User: Here are a target and a 94-residue minibinder.

Target, Protein insensitive from Eumeta variegata (possibly one domain of it): MVPIGTGTTLVPKEVYSKINWKSYTMATRKLLMAVFSRRTLATHSLTGKASPAFLSKPAKLCLDPEKVSDIVMTVTANSHVKGSLVRSAITTKCADENKMLKLQMQKKQRQRTLEASAADKDLQEGAAAEVTSE

Starting binder: GEAERARAEFREKLEALFRALDEGEDIRDKLSDANYFYRDNPALAFIDKRYASRLFDRAYLLLLDIEESGDEEEIARLKRQVRRDMEKLYDAAR

Co-folded model of the target and the binder:
């Protein structure tokens, strides 16, 4: 494990050694994936604010601000970009993971609906076959 | 100038994605790199934003299908579709 930023956030050595600092967005994403799970990224944001347009939905949880600060500090230092660009990349990665999670959930729900319809059809066909065999 | 450099760099990011499709690693990261570069680069605005967004979104959905598939032939077919979709953006940036 390699410490980053203030030294309280740890990243696997093999991940850290392969980071391409010439791409700050790739560096940011690699660090995020090393520090947080995909589920955490999909369900959290920098601020944790609930949108007024979605008051009926629960507020998103906040990413650990110390780990976020360590990631921002490390990318700005190595890729020579403003912290605002790194924070924007974090927000976009969280949005991408949330979108992927929602798409996966929608696909699973559609598959369950199709399987339920097929099962009902098989029951009807079975009943019809039983009648006609008489 | 700057427009030509932006086009060339966008094409380079798509080429990295094409290599990732062949190698089977970092595909999502390379797709995201290209998407980020397009979204944050005003010199590429001549490519319609809705058009590009739909192609990137479809590519992400195809990657979900690739990740869930256990069929090597299906995976190869899905990767070819990702490549075909991203080649449309590559050609637009020439």
């Amino acid at each position: 494990m390699v410490p980053i930023g203030t030294g309280t956030t740890l990243v696997p050595k093999e991940v850290y050694s392969k980071i391409n600092w010439k791409s700050y967005t790739m560096a940011t994403r690699k660090l995020l994936m090393a520090v947080f799970s995909r589920r955490t990224l999909a369900t959290h944001s920098l601020t944790g604010k609930a949108s007024p347009a979605f008051l009926s939905k629960p507020a998103k949880l906040c990413l650990d601000p110390e780990k976020v600060s360590d990631i921002v500090m490390t990318v700005t230092a190595n890729s020579h970009v403003k912290g605002s660009l790194v924070r924007s990349a974090i927000t976009t990665k969280c949005a991408d993971e949330n979108k992927m999670l929602k798409l996966q959930m929608q696909k699973k729900q559609r598959q369950r609906t199709l399987e339920a319809s097929a099962a009902d059809k098989d029951l009807q066909e079975g009943a019809a076959a039983e009648v006609t065999s008489e | 100038g700057e427009a030509e450099r932006a086009r060339a760099e966008f094409r380079e990011k798509l080429e990295a994605l094409f290599r990732a499709l062949d190698e089977g690693e970092d595909i999502r990261d390379k797709l995201s790199d290209a998407n980020y570069f397009y979204r944050d680069n005003p010199a590429l605005a001549f490519i319609d934003k809705r058009y590009a967004s739909r192609l990137f979104d479809r590519a992400y959905l195809l990657l979900l299908d690739i990740e869930e598939s256990g069929d090597e032939e299906e995976i190869a077919r899905l990767k070819r579709q990702v490549r075909r979709d991203m080649e449309k953006l590559y050609d637009a940036a020439r």

Where do they meet?

Model: On a helical, largely basic surface of the target. Binder helix 2 lies against target M26, R29, K30 and R38, while helix 3 covers target M100 and L103 between salt bridges to K99 and K107. All structures and binding outcomes here are computed predictions, not measurements.

User: Rate D29A with D57Y as a change to the binder.

Model: Harmful, most likely: predicted binding falls. Binder D29 in helix 2 pairs with target K30, and D57 in helix 3 with target K99. Neither replacement is charged, which may explain why the mutant cannot be placed reliably. The start remains the working design.

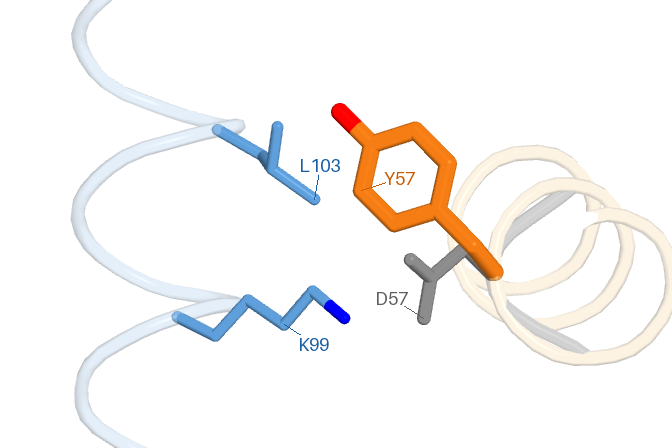
D57Y near target K99 and L103, overlaid on the earlier pose, with the old side chain gray, the new orange and target residues blue. Throughout, dashed lines are the polar contacts of just the one model drawn; a bond that most other predictions lack is treated as absent in the text.

User: Were the binder to carry S32E, how would it fare?

Model: Far better, by prediction. In helix 2, serine rests against target R29. The longer, charged glutamate forms salt bridges with target R38 and K93, apparently outweighing repulsion from nearby E97. Binder Y36 also gains contact with target D96. This becomes the working design.

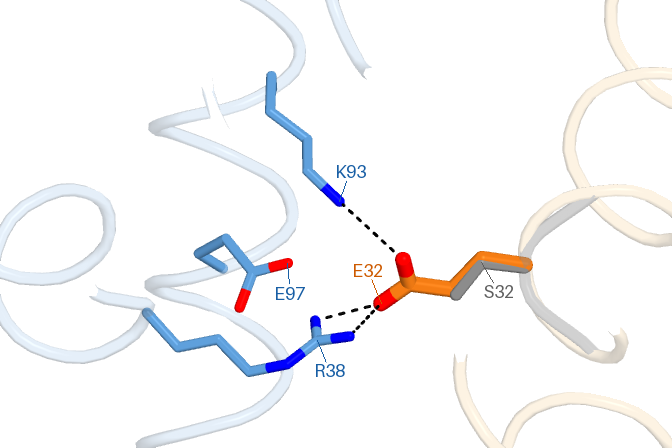
S32E with target R38, K93 and E97, the old binder overlaid on the new pose.

User: Are D40Y and L62Q worth making?

Model: Probably not; binding is predicted to fall. Binder D40 in helix 2 hydrogen-bonds to target T25 and pairs with R29, whereas tyrosine only leans on T25. Binder E32 also loses target R38. Position 62 makes no lasting contact either way, so D40Y is the likelier cause.

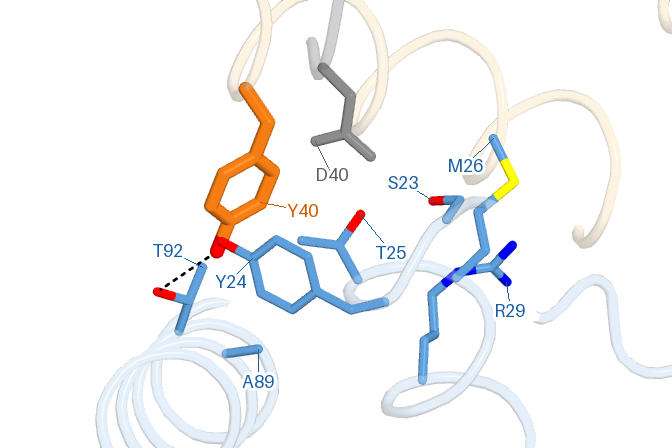
D40Y among target residues including T25, M26 and R29.

User: How do R39Y and D57S affect the favourability of binding?

Model: It drops sharply in the prediction, with no dependable placement. Binder R39 in helix 2 pairs with target D96, while D57 pairs with target K99 and touches L103. Neutral replacements cannot keep those salt bridges, though either loss might dominate.

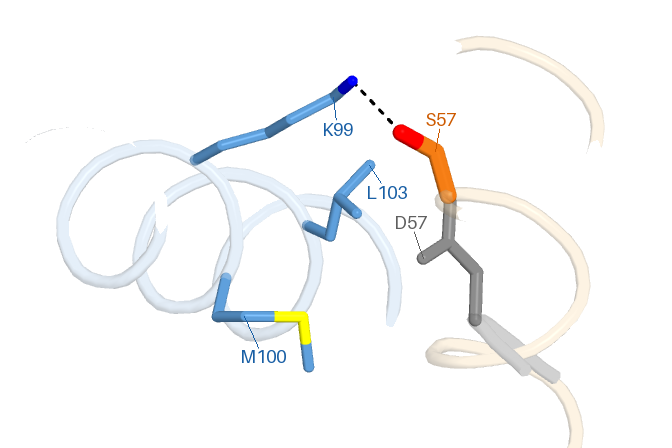
D57S with target K99, M100 and L103.

User: How would you rate Y36F with R39T?

Model: Very harmful to predicted binding, and the docking is uncertain. Binder Y36 lies against target R29 and D96, hydrogen-bonding to the latter. Phenylalanine lacks that hydroxyl and threonine lacks R39's charge, so together they plausibly leave target D96 without polar partners.

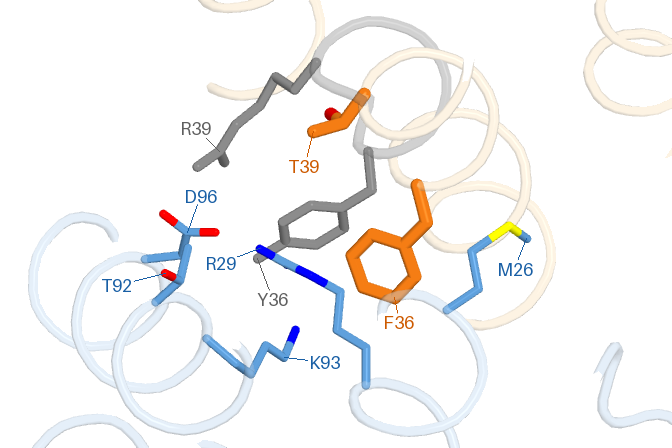
Y36F and R39T near target R29, K93 and D96.

User: How would E32S with L61E compare with the working design?

Model: Likely worse. Binder S32 trades the bridges to target R38 and K93 for a hydrogen bond to D96. In helix 3, E61 still touches target L103, but puts charge against a nonpolar side chain. The binder also shifts, separating its D29 from target K30, so blame is hard to assign.

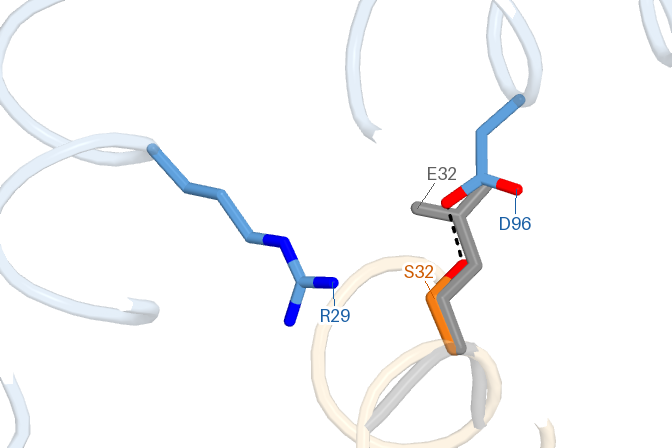
E32S with target R29 and D96, the old binder overlaid on the new pose.

User: What about K13Y with R28M?

Model: A gain in binding is predicted. In helix 1, K13 has no stable target contact, whereas tyrosine settles against target M26. In helix 2, methionine only grazes target R38, removing a close pairing of positive charges. Binder Y60 gains hydrogen bonds to target R38 and E97, and binder D57 reaches target M100. Either mutation could be responsible; both join the working design.

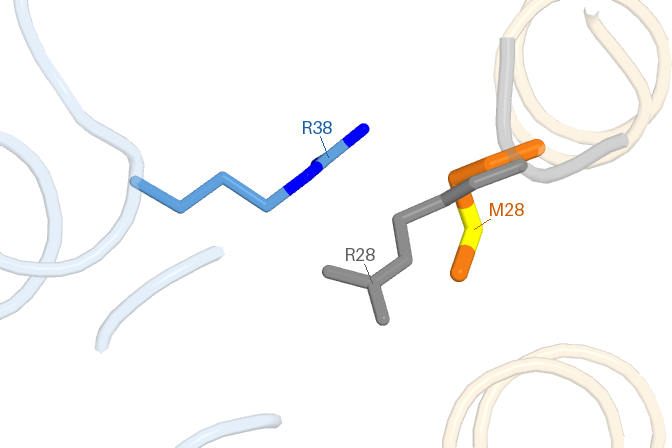
R28M beside target R38.

User: What does L61E alone do to binding?

Model: Predicted binding goes down. Binder L61 nestles against target M100, L103 and Q104. Glutamate abandons them for a salt bridge with target R110, and the newly gained Y60 and D57 contacts disappear. That bridge seems a poor exchange for covering a mostly nonpolar patch.

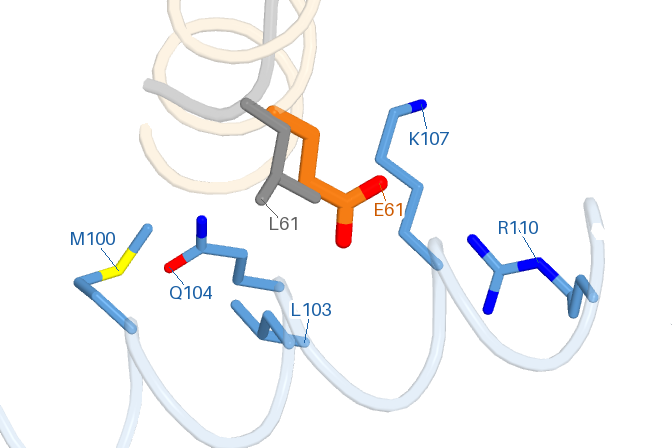
L61E with target M100, L103, Q104, K107 and R110.

User: Rate L61D.

Model: Strongly harmful, by prediction. Aspartate pairs with target K107, which binder L64 now touches too, but leucine's contacts go, along with the same Y60 and D57 contacts. A shorter acid probably covers the patch even less well.

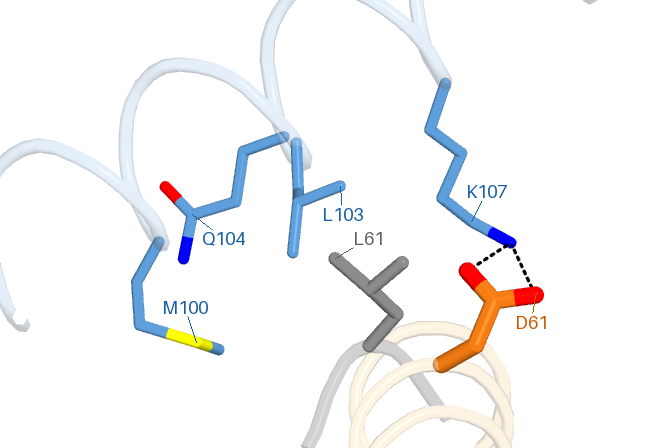
L61D with target M100, L103, Q104 and K107.

User: How would the binder fare with L61E and E68Q?

Model: Likely far worse. Binder E61 leaves the patch and only brushes target K107, and those Y60 and D57 contacts vanish again. Further along helix 3, glutamine gives up E68's salt bridge to target K108, which may compound the damage.

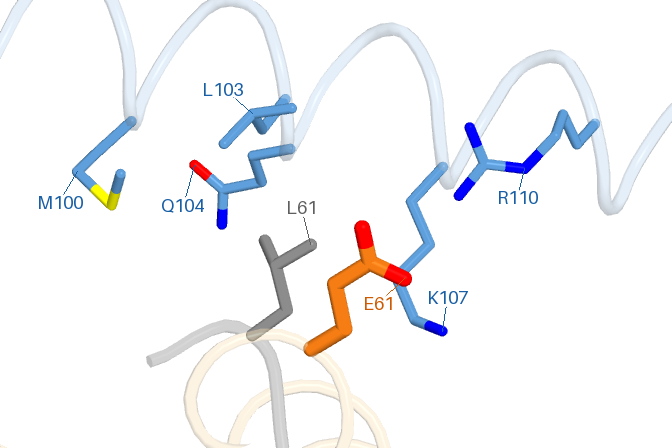
L61E near target M100, L103, K107 and R110.

User: Is F46Y with L61E worth it?

Model: Probably not; a large fall in binding is predicted. Binder E61 just skims target L103 and K107, with the same losses at Y60 and D57. Loop position 46 has no persistent target contact with either ring, so the contacts don't clearly explain why this trails L61E alone.

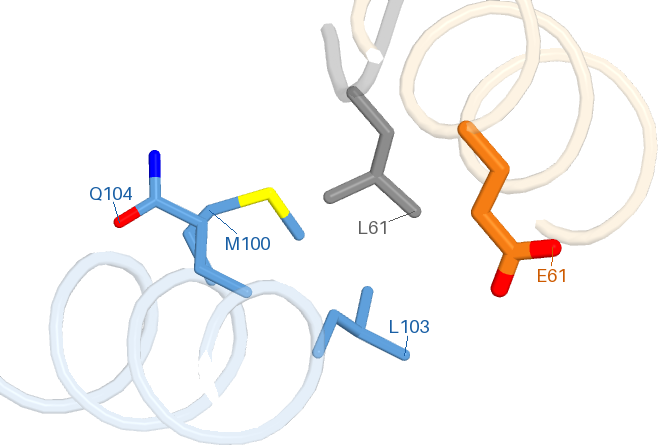
L61E with target M100, L103 and Q104.

User: How is binding affected by L61E with L64H?

Model: It is expected to weaken. Histidine keeps binder L64's contact with target Q104. Binder E61 makes a backbone hydrogen bond with target K107 but leaves the patch, with the same neighbouring losses. The outcome resembles L61E alone, suggesting histidine changes little.

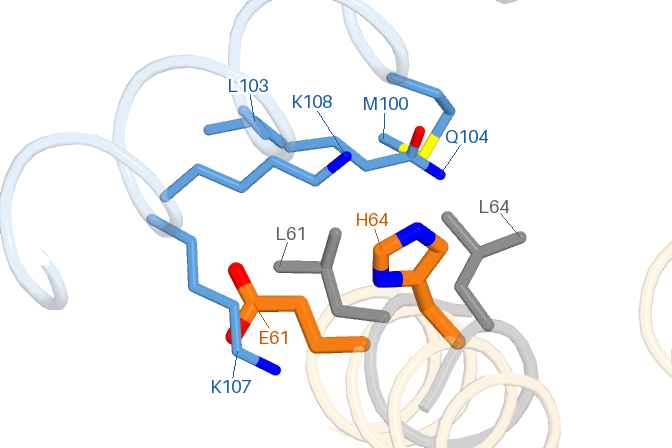
L61E and L64H near target M100, L103, Q104 and K107.

User: How do D29N and D65F rate?

Model: Very harmful, most likely. Asparagine reduces the salt bridge with target K30 to a hydrogen bond. In helix 3, phenylalanine lies against target Q104, K107 and K108 but forfeits D65's bridge to K107. These lysines seem to prefer acids, though the two effects can't be separated.

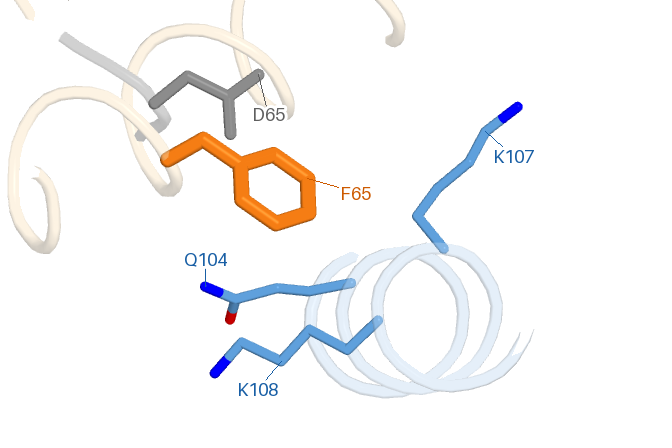
D65F with target Q104, K107 and K108.

User: Were the binder to carry M28Y and D29Y, how would it do?

Model: Far worse, by prediction. Binder Y28 reaches target M33 and R38 and hydrogen-bonds to K93 and E97, while Y29 lies against target K30 and M33. Yet the K30 salt bridge goes, and binder E32 and Y60 both lose target R38. The bulky rings may displace more useful interactions.

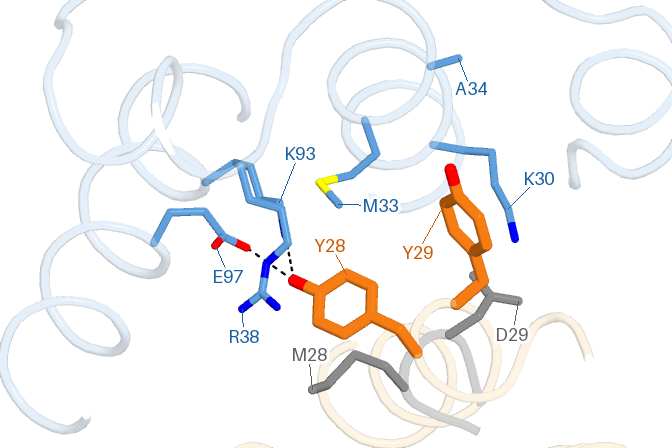
M28Y and D29Y among target K30, M33, R38, K93 and E97.

User: Are E32Q and E68F worthwhile?

Model: Not for binding; little change is expected. Binder Q32 keeps a hydrogen bond to target K93, and F68 loses the bridge to target K108, only grazing Q104. Binder Y60 loses target R38, but binder E67 now pairs with it. That, and relief from repulsion by target E97, may compensate.

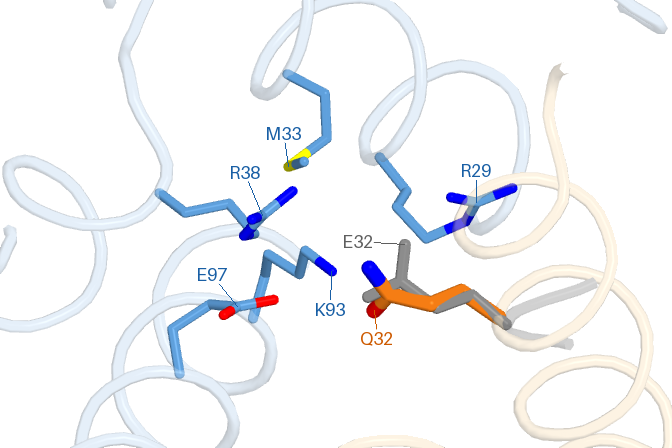
E32Q with target R38, K93 and E97.

User: What do M28D and L61T do to the favourability of binding?

Model: The prediction has it falling steeply. Binder D28 gains a salt bridge to target R38, but the small, polar T61 leaves the patch and scarcely reaches target K107. The familiar Y60 and D57 contacts go too, pointing to the missing leucine, though this mutant doesn't isolate it.

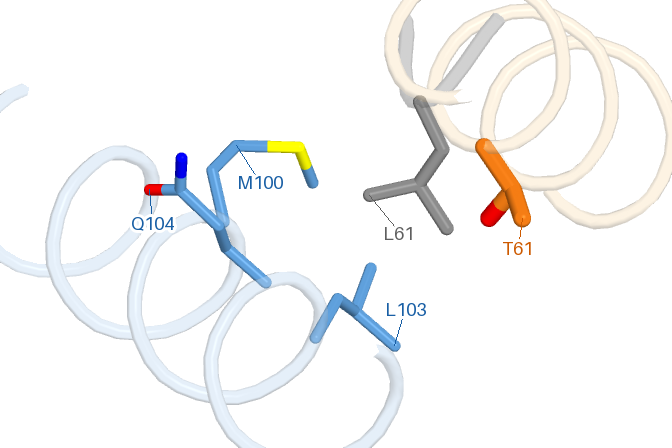
L61T with target M100, L103 and Q104.

User: Which design is best overall?

Model: The one carrying K13Y, R28M and S32E, predicted to bind far better than the start, with a confidently modelled interface.

Its sequence: GEAERARAEFREYLEALFRALDEGEDIMDKLEDANYFYRDNPALAFIDKRYASRLFDRAYLLLLDIEESGDEEEIARLKRQVRRDMEKLYDAAR

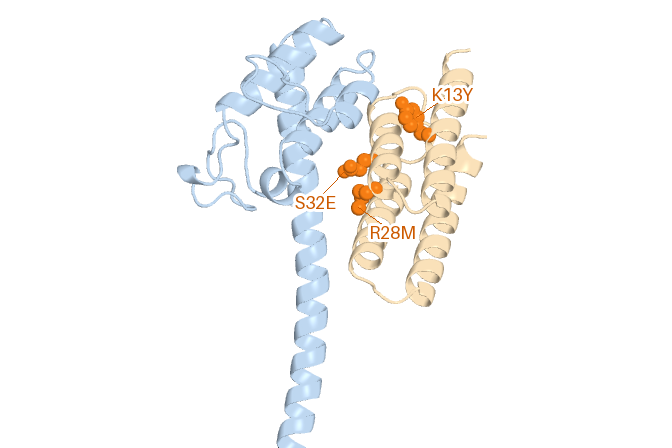
The final complex, target pale blue and binder pale orange, with side chains that differ from the start as orange spheres.

User: What does this target want from a binder?

Model: The predictions favor a nonpolar anchor surrounded by matched charges. Keep binder L61 against target M100, L103 and Q104, with Y60 beside it hydrogen-bonding to target R38 and E97. Position 32 favors a long polar side chain reaching target K93: glutamate clearly beats serine, and glutamine holds up in one paired mutant.

On evidence from combined mutations, the predictions also favor acids at binder 29, 57 and 65 for target K30, K99 and K107, aspartate at 40 near target T25, and Y36 and R39 for target D96. Tyrosine at 13, against target M26, is favored together with methionine at 28.

Avoid acidic or small polar residues at 61, and avoid trading those acids for aromatic rings. Added contacts, even salt bridges, do not raise predicted binding here when they cost the anchor.